The target was a sulfotransferase from Mycobacterium.

Target sequence: MKAIHFISGLPRSGSTLLAALLRQNPRFQAGMSGPLAGLFGALLDEMSGRNEFSVFIDDAKRERILRGLFNDFYADCTAEVTFDTNRGWCAWMPAIARLFPDAKVIACVLELQWVVDSIERLIQHNVFSPSSIFNYSAGGTVFSRATSVVAPDGMVGGPYDALRQACYGAQRDRLLLLQ

Starting minibinder: MSFEEMKAFLASFYTKEEQEKGEKAFEEGLKKYSPEEVAKINIEKIYAAKDGVDKSGYLFAFLLSLVKAFHDR

In silico complex, binder last:
């Protein structure tokens, strides 16, 4: 893994489209939401002070294990720049800053209907492979209809609060909002 | 974050050649069009481009257009 950066933001707010556009650069690795953030969160929870075994894990060891997770997950990646996509990354800005001081985070909050319409017209004409842009589920059009829904305990509510805190937090200089 | 800071943020992912191509396309587009219109134009240029450096340059212009639209609001 040469360089790691992150795509985050609100659910259904353009992150998959951004990743698809970024991967058109042959130097980049990017894709839709993957499992790394879930694995990261699980490890962090197990190494938290609320777990009885966390007394065996100081800050230095925690950081080594967490960096090791990223390095192993991307061990076969040869791209110069890697973007990992998950809406959860905004919740972990301080941890990202400690693990990867040069990492940047792009948080998507866009209504991208006009971009989706333009890309759907390109797909309808079948002028380039839909899989080269939308290398995810069949259909190619389902990524686009993020409705901004804020619910306290819903899929959108938690990420919204995390994103708001990241925007005003100490790590805001590594965060870019695409609205 | 200022527009120049957002531009530098995005530029850090690209080579100098990609940056120069995208900045030129973005700036020329803004002489006539809104940032949203420039984004649409550059998506069509990505479609028309035949080599990866050109595609990457127009992708950079597209991203600049998005952050310009955000910054101007």
């Amino acid at each position: 893994m040469k360089a790691i950066h992150f795509i985050s933001g609100l659910p259904r707010s353009g992150s998959t489209l951004l990743a698809a556009l970024l991967r058109q650069n042959p130097r980049f690795q990017a894709g839709m939401s993957g499992p790394l953030a879930g694995l990261f969160g699980a490890l962090l929870d197990e190494m938290s002070g609320r777990n009885e075994f966390s007394v065996f894990i100081d800050d230095a060891k925690r950081e080594r294990i967490l960096r090791g997770l990223f390095n192993d997950f991307y061990a076969d990646c040869t791209a110069e720049v890697t973007f990992d996509t998950n809406r959860g990354w905004c919740a972990w800005m301080p941890a990202i800053a400690r693990l990867f001081p040069d990492a940047k985070v792009i948080a998507c909050v866009l209504e991208l209907q006009w971009v989706v319409d333009s890309i759907e017209r390109l797909i309808q004409h079948n002028v380039f492979s839909p899989s080269s842009i939308f290398n995810y589920s069949a259909g190619g059009t389902v990524f686009s209809r993020a409705t901004s829904v804020v619910a306290p305990d819903g899929m959108v509510g938690g990420p919204y609060d995390a994103l708001r805190q990241a925007c005003y937090g100490a790590q805001r200089d590594r965060l870019l909002l695409l609205q | 974050m200022s527009f120049e800071e957002m531009k530098a943020f995005l530029a850090s992912f690209y080579t100098k050649e990609e940056q120069e191509k995208g900045e030129k396309a973005f700036e020329e587009g803004l002489k006539k069009y809104s940032p949203e219109e420039v984004a649409k134009i550059n998506i069509e240029k990505i479609y028309a481009a035949k080599d990866g450096v050109d595609k990457s340059g127009y992708l950079f212009a597209f991203l600049l257009s998005l952050v310009k639209a955000f910054h101007d609001r």

Every structure and outcome below was computed, and none was measured at the bench.

## Trial 1: Glu18 and Ser56

Aspartate in place of Glu18, with proline in place of Ser56: a probable severe impairment of predicted binding. Both original residues had hydrogen-bonded to target Asn25, and Glu18 had formed a salt bridge with target Arg27. The variant could not be placed reliably. The shorter acid may have lacked reach, or proline may have disturbed helix 4. The starting design remained the running best.

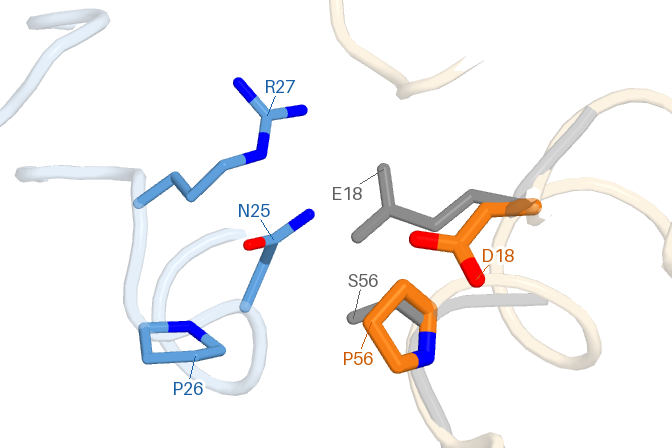
Aspartate in place of Glu18 and proline in place of Ser56, overlaid on the earlier pose, with old side chains gray, new ones orange and target Asn25, Pro26 and Arg27 blue. Dashes in these pictures mark polar contacts in a single prediction; some don't hold up in repeat predictions, and the text doesn't count them.

## Trial 2: Glu44

Predicted binding with glutamine in place of Glu44 was improved. On helix 3, glutamate had only grazed target Arg121, whereas glutamine rested against target Leu122. A neutral amide was plausibly easier to accommodate beside that hydrophobic residue. The swap was carried forward.

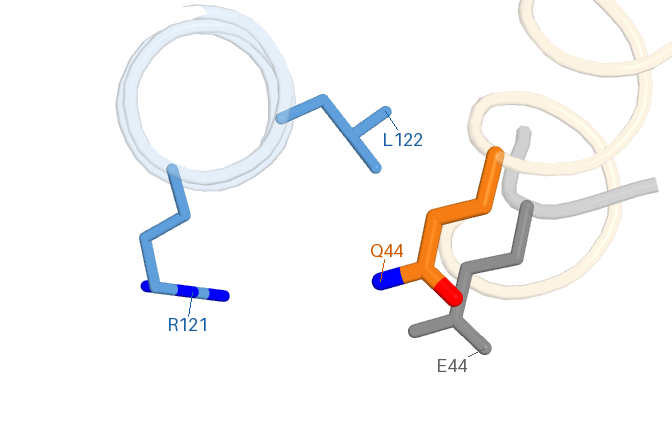
Glutamine in place of Glu44, with target Arg121 and Leu122.

## Trial 3: Tyr47

Re: isoleucine in place of Tyr47 — predicted to bind much like the running best. The helix 3 ring had touched target Ile119, Leu122 and Ile133, while isoleucine found no lasting partner. Changes elsewhere, including a new hydrogen bond from binder Lys55 to target Gln24, may have compensated. Tyrosine stayed.

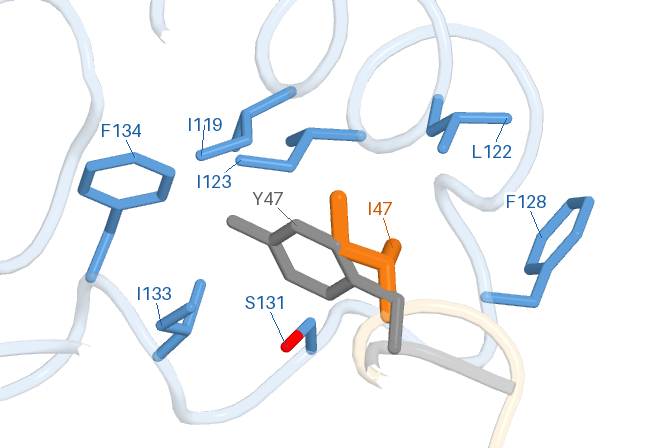
Isoleucine in place of Tyr47, with target residues including Ile119, Leu122 and Ile133.

## Trial 4: Ile43

Tyrosine in place of Ile43 left modelled binding essentially unchanged. This helix 3 position kept its contact with target Leu21 and traded target Val115 for Leu17. The binder shifted, perhaps to fit the larger ring, and the helix lost contact with target Trp114 and Leu122. The swap was dropped.

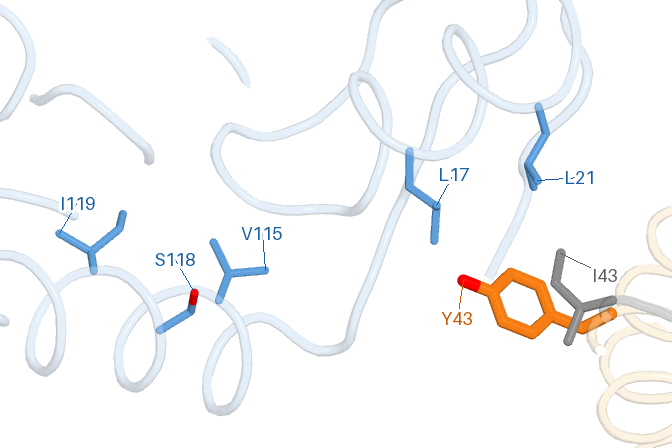
Tyrosine in place of Ile43, with target residues including Leu17, Leu21 and Val115.

## Trial 5: Phe13

As modelled, arginine in place of Phe13 was a large loss for binding. The helix 1 ring had nestled among target His5, Phe28, Phe83, Lys104 and Ile106, and the variant had no dependable bound structure. A positive charge probably suited neither this largely hydrophobic pocket nor its lysine. Phenylalanine stayed.

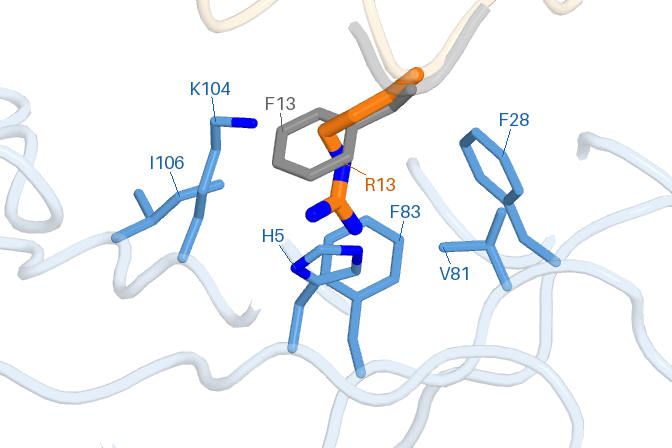
Arginine in place of Phe13, overlaid on the earlier pose, with target residues including Phe28, Phe83 and Lys104.

## Trial 6: Phe9

Isoleucine in place of Phe9: a probable major impairment of computed binding. One helical turn from binder Phe13, this ring had lain against target Lys104, Arg174, Leu175 and Leu176. With isoleucine, the binder's placement became uncertain. Hydrophobicity alone seemed insufficient, perhaps because a short, branched chain could not span the same surface. The swap was discarded.

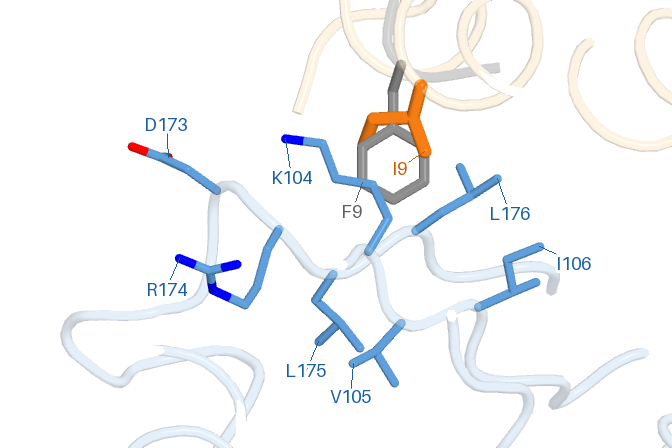
Isoleucine in place of Phe9, with target residues including Lys104, Arg174, Leu175 and Leu176.

## Trial 7: Leu59

Computed binding with isoleucine in place of Leu59 was improved. This helix 4 position stayed against target Leu21 and exchanged target Leu22 for Gln24, while binder Ile46 also reached Leu21. Other contacts disappeared, including binder Phe62 against target Trp114, so the source of the gain was unclear. The variant became the running best.

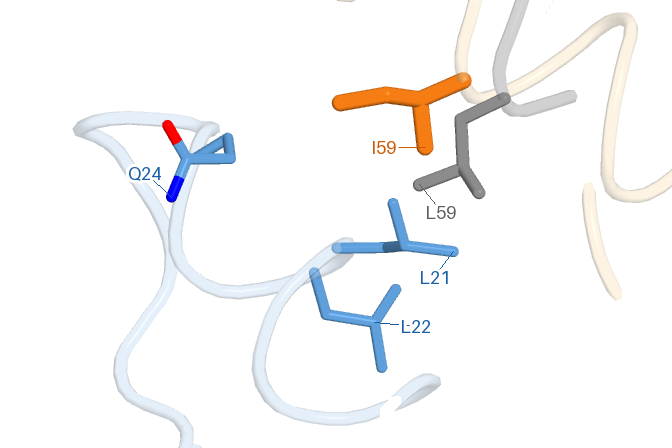
Isoleucine in place of Leu59, with target Leu21, Leu22 and Gln24.

## Trial 8: Tyr14 and Phe70

Re: phenylalanine in place of Tyr14 and glutamine in place of Phe70 — predicted to bind more tightly. Loop residue 14 shed its hydroxyl but remained against target Phe28. On helix 4, a ring resting on target Gln179 gave way to an amide hydrogen-bonded to the backbone of target Leu177 and Gln179. Those bonds may have helped, but neither swap was tested alone. Both were carried forward.

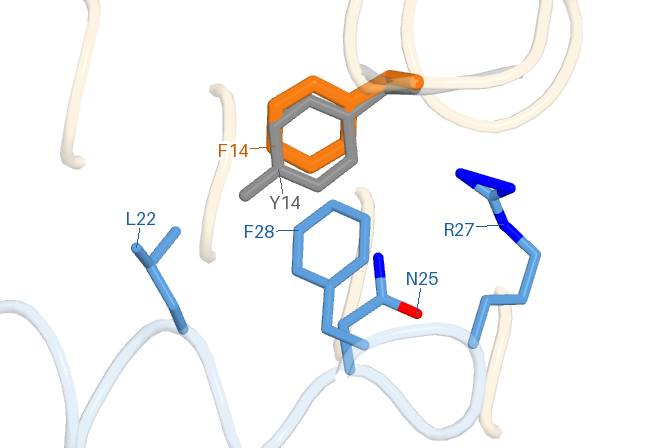
Phenylalanine in place of Tyr14, with target Leu22, Asn25, Arg27 and Phe28.

## Trial 9: Ile59

Leucine in place of Ile59 left predicted binding about the same. Isoleucine had by now been touching target Leu22, Gln24 and Asn25, whereas leucine met target Leu21, Leu22 and Phe28. Reversing trial 7 had no clear cost, suggesting that isoleucine's advantage depended on the surrounding sequence. Isoleucine stayed.

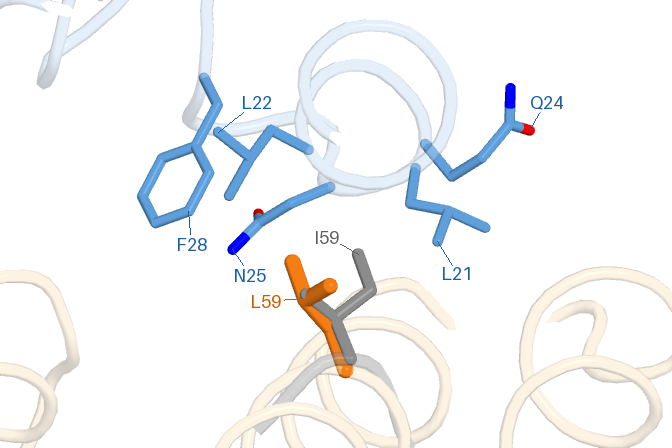
Leucine in place of Ile59, with target Leu21, Leu22, Gln24, Asn25 and Phe28.

## Trial 10: Ile43

As predicted here, valine in place of Ile43 was a non-event for binding. Though smaller, valine kept the contact with target Leu21 and added target Val115 and Ile119. Together with trial 4, this suggested room for hydrophobic side chains of quite different sizes. The running best was unchanged.

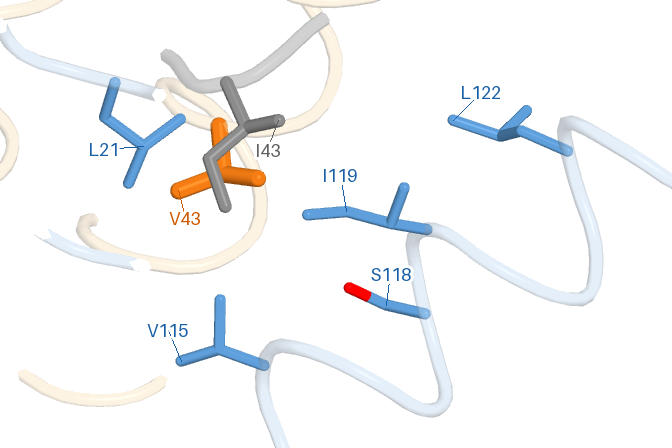
Valine in place of Ile43, with target residues including Leu21, Val115 and Ile119.

## Trial 11: Leu66

Isoleucine in place of Leu66: a probable wash for modelled binding. On helix 4, leucine had merely brushed target Leu178, while isoleucine leaned on target Trp114. The new hydrophobic contact apparently added little, and leucine stayed.

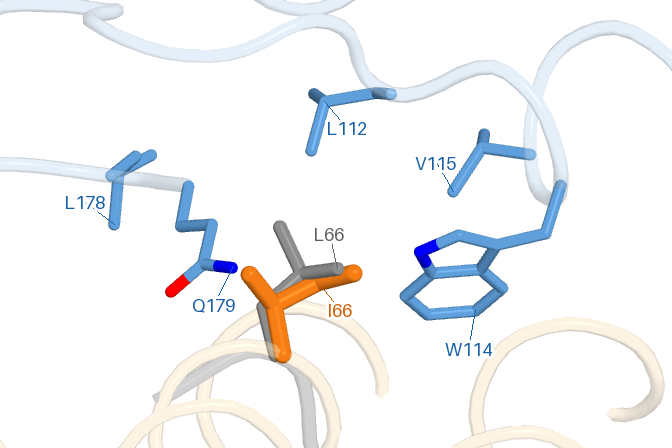
Isoleucine in place of Leu66, with target residues including Trp114 and Leu178.

## Trial 12: Leu63

Expected binding with glycine in place of Leu63 was preserved. This helix 4 leucine had only skimmed target Leu18 and Leu22, and glycine made no persistent contact. There was probably little to lose at the interface, although glycine generally destabilizes helices. The swap was not kept.

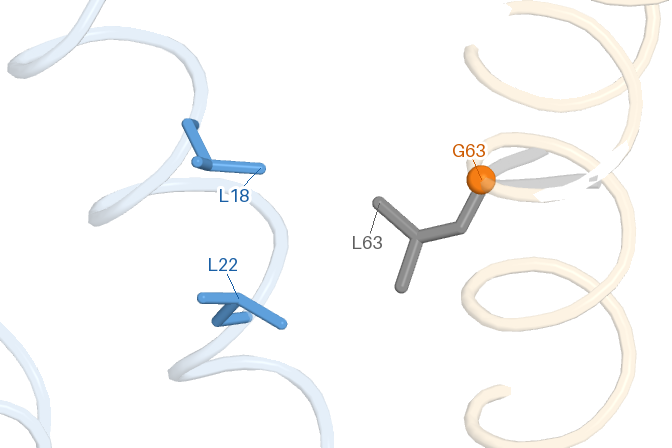
Glycine in place of Leu63, with target Leu18 and Leu22.

## Trial 13: Ser56

Re: glycine in place of Ser56 — expected to bind about as well as the running best. Serine had touched and hydrogen-bonded to target Asn25, which glycine hardly reached. That bond seemed dispensable here, hinting that its loss alone did not explain trial 1. Serine stayed.

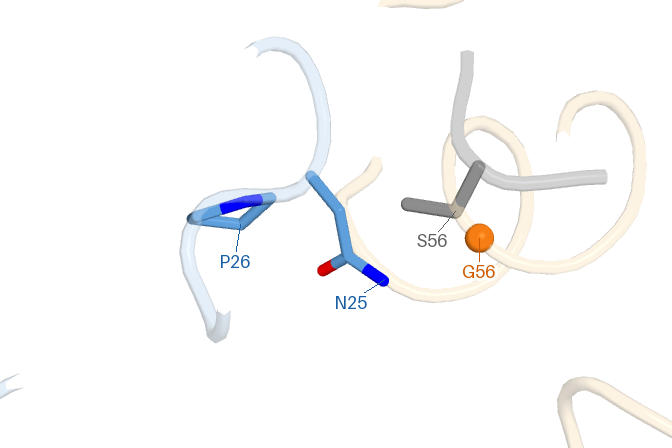
Glycine in place of Ser56, with target Asn25 and Pro26.

## Trial 14: Phe14

Methionine in place of Phe14 left computed binding roughly level. Both loop side chains lay against target Phe28, so a flexible hydrophobic chain could apparently stand in for the ring. Binder Ser12 and Ser56 lost their hydrogen bonds to the target without evident penalty. The swap was set aside.

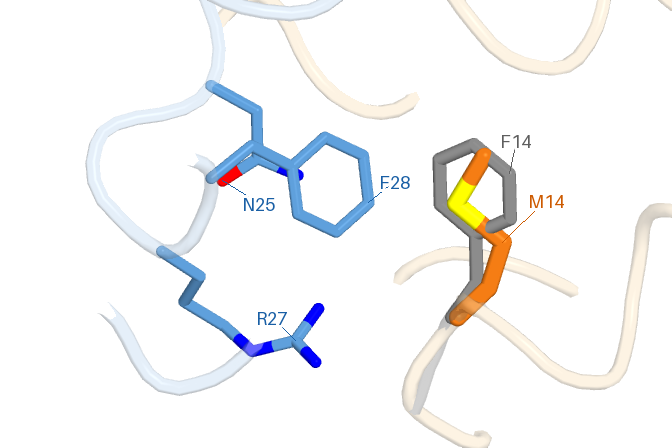
Methionine in place of Phe14, with target Asn25, Arg27 and Phe28.

## Trial 15: Glu36 and Arg73

By the predictions, aspartate in place of Glu36 with lysine in place of Arg73 was a non-event for binding. Neither acid on helix 3 engaged the target consistently. The terminal arginine had hydrogen-bonded to the backbone of target Gln179, while lysine made only glancing contact, suggesting that this bond contributed little. Neither swap was kept.

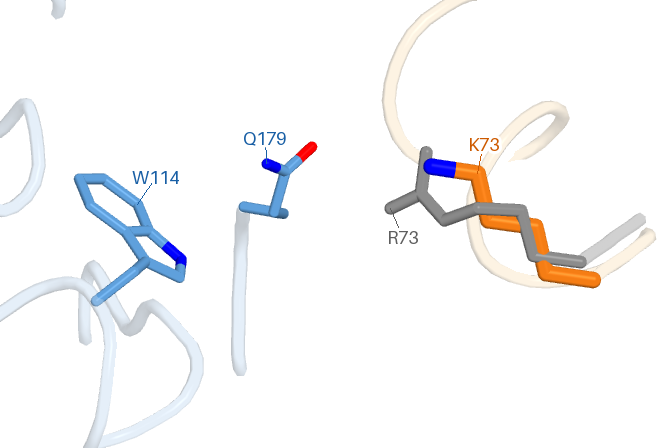
Lysine in place of Arg73, with target Trp114 and Gln179.

## Trial 16: Phe13 and Gln70

Tryptophan in place of Phe13, with valine in place of Gln70: a probable impairment of predicted binding. Tryptophan retained the pocket contacts, reached target Val81 and hydrogen-bonded to target His5. Valine touched target Leu178 but gave up the bonds to the backbone of target Leu177 and Gln179. That loss or crowding in the pocket could have been responsible, and the trial could not separate them. Both swaps were dropped.

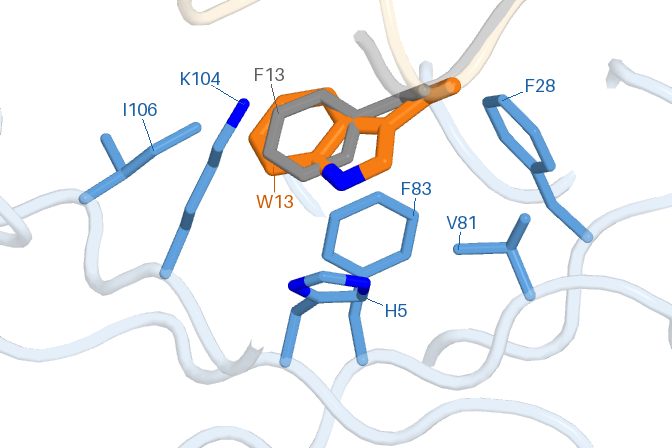
Tryptophan in place of Phe13, with target residues including His5, Phe28, Val81 and Phe83.

## Trial 17: Ile46

Modelled binding with valine in place of Ile46 was preserved. Both helix 3 side chains sat against target Gln24, so isoleucine's extra carbon seemed unnecessary, although binder Ile59 lost touch with target Leu22. The running best stood.

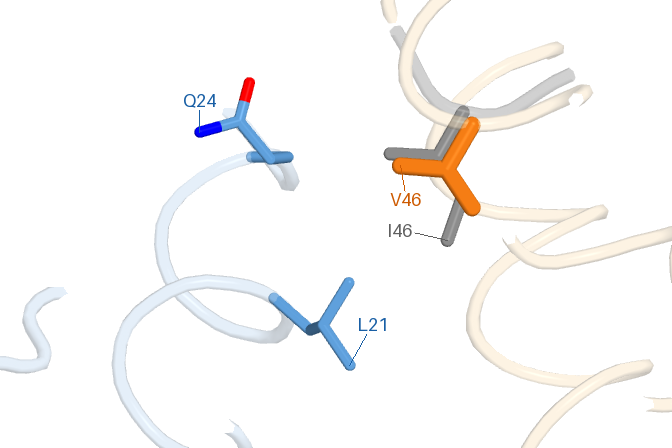
Valine in place of Ile46, with target Leu21 and Gln24.

## Trial 18: Ser12 and Glu36

Re: arginine in place of Ser12 and methionine in place of Glu36 — predicted to bind much like the running best. On helix 1, serine's hydrogen bond to target Lys104 gave way to packing that brought two positive charges close together. Methionine reached target Trp114 from a previously unengaged position. The effects may have cancelled, or both been small. Neither swap was kept.

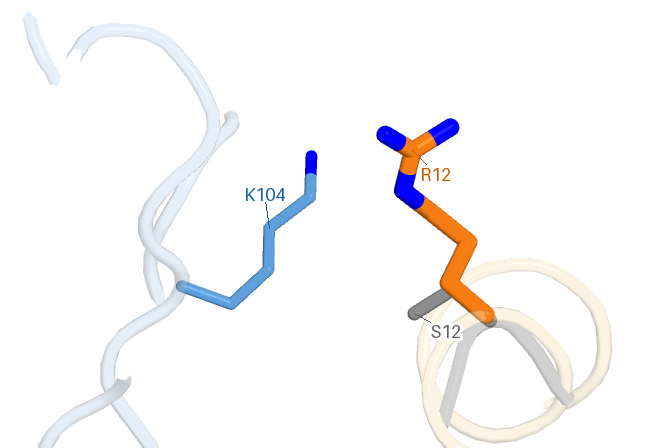
Arginine in place of Ser12, with target Lys104.

## Overall best

The best design came from trial 8 and carried glutamine in place of Glu44, isoleucine in place of Leu59, phenylalanine in place of Tyr14 and glutamine in place of Phe70. Its interface was confidently modelled, and its predicted binding was far better than the starting design's.

Final sequence: MSFEEMKAFLASFFTKEEQEKGEKAFEEGLKKYSPEEVAKINIQKIYAAKDGVDKSGYIFAFLLSLVKAQHDR

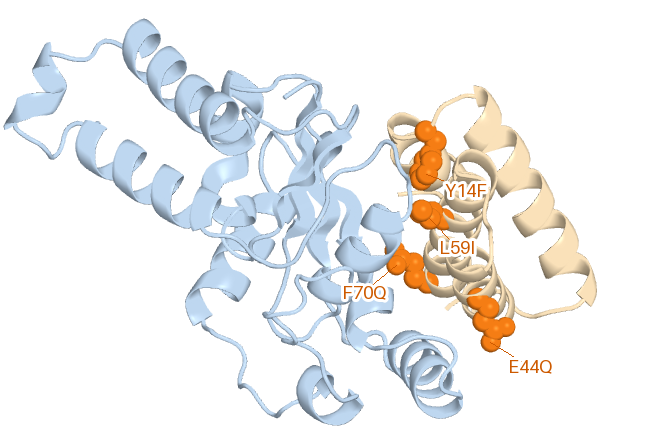
The final complex, with the target pale blue, the binder pale orange and side chains that differ from the start as orange spheres.

## What this target wants

The predictions favored phenylalanine at binder positions 9 and 13, the first lying across target Lys104 and Arg174 to Leu176, the second filling the pocket around target Phe28, Phe83 and Ile106. They also favored neutral glutamine over glutamate at binder position 44, and phenylalanine or methionine at 14 together with a glutamine at 70 that could bond to the target's backbone.

Binder positions 43, 46, 47 and 59, facing the stretch from target Leu21 to Asn25, each accepted more than one hydrophobic side chain. The hydrogen bonds from binder Ser12, Ser56 and Arg73 appeared less important.

The predictions argued most clearly against arginine at binder position 13 and isoleucine at 9. They also disfavored aspartate at 18 with proline at 56, and tryptophan at 13 with valine at 70, though only as pairs. Keeping binder Glu18 and its salt bridge to target Arg27 therefore remained the cautious choice.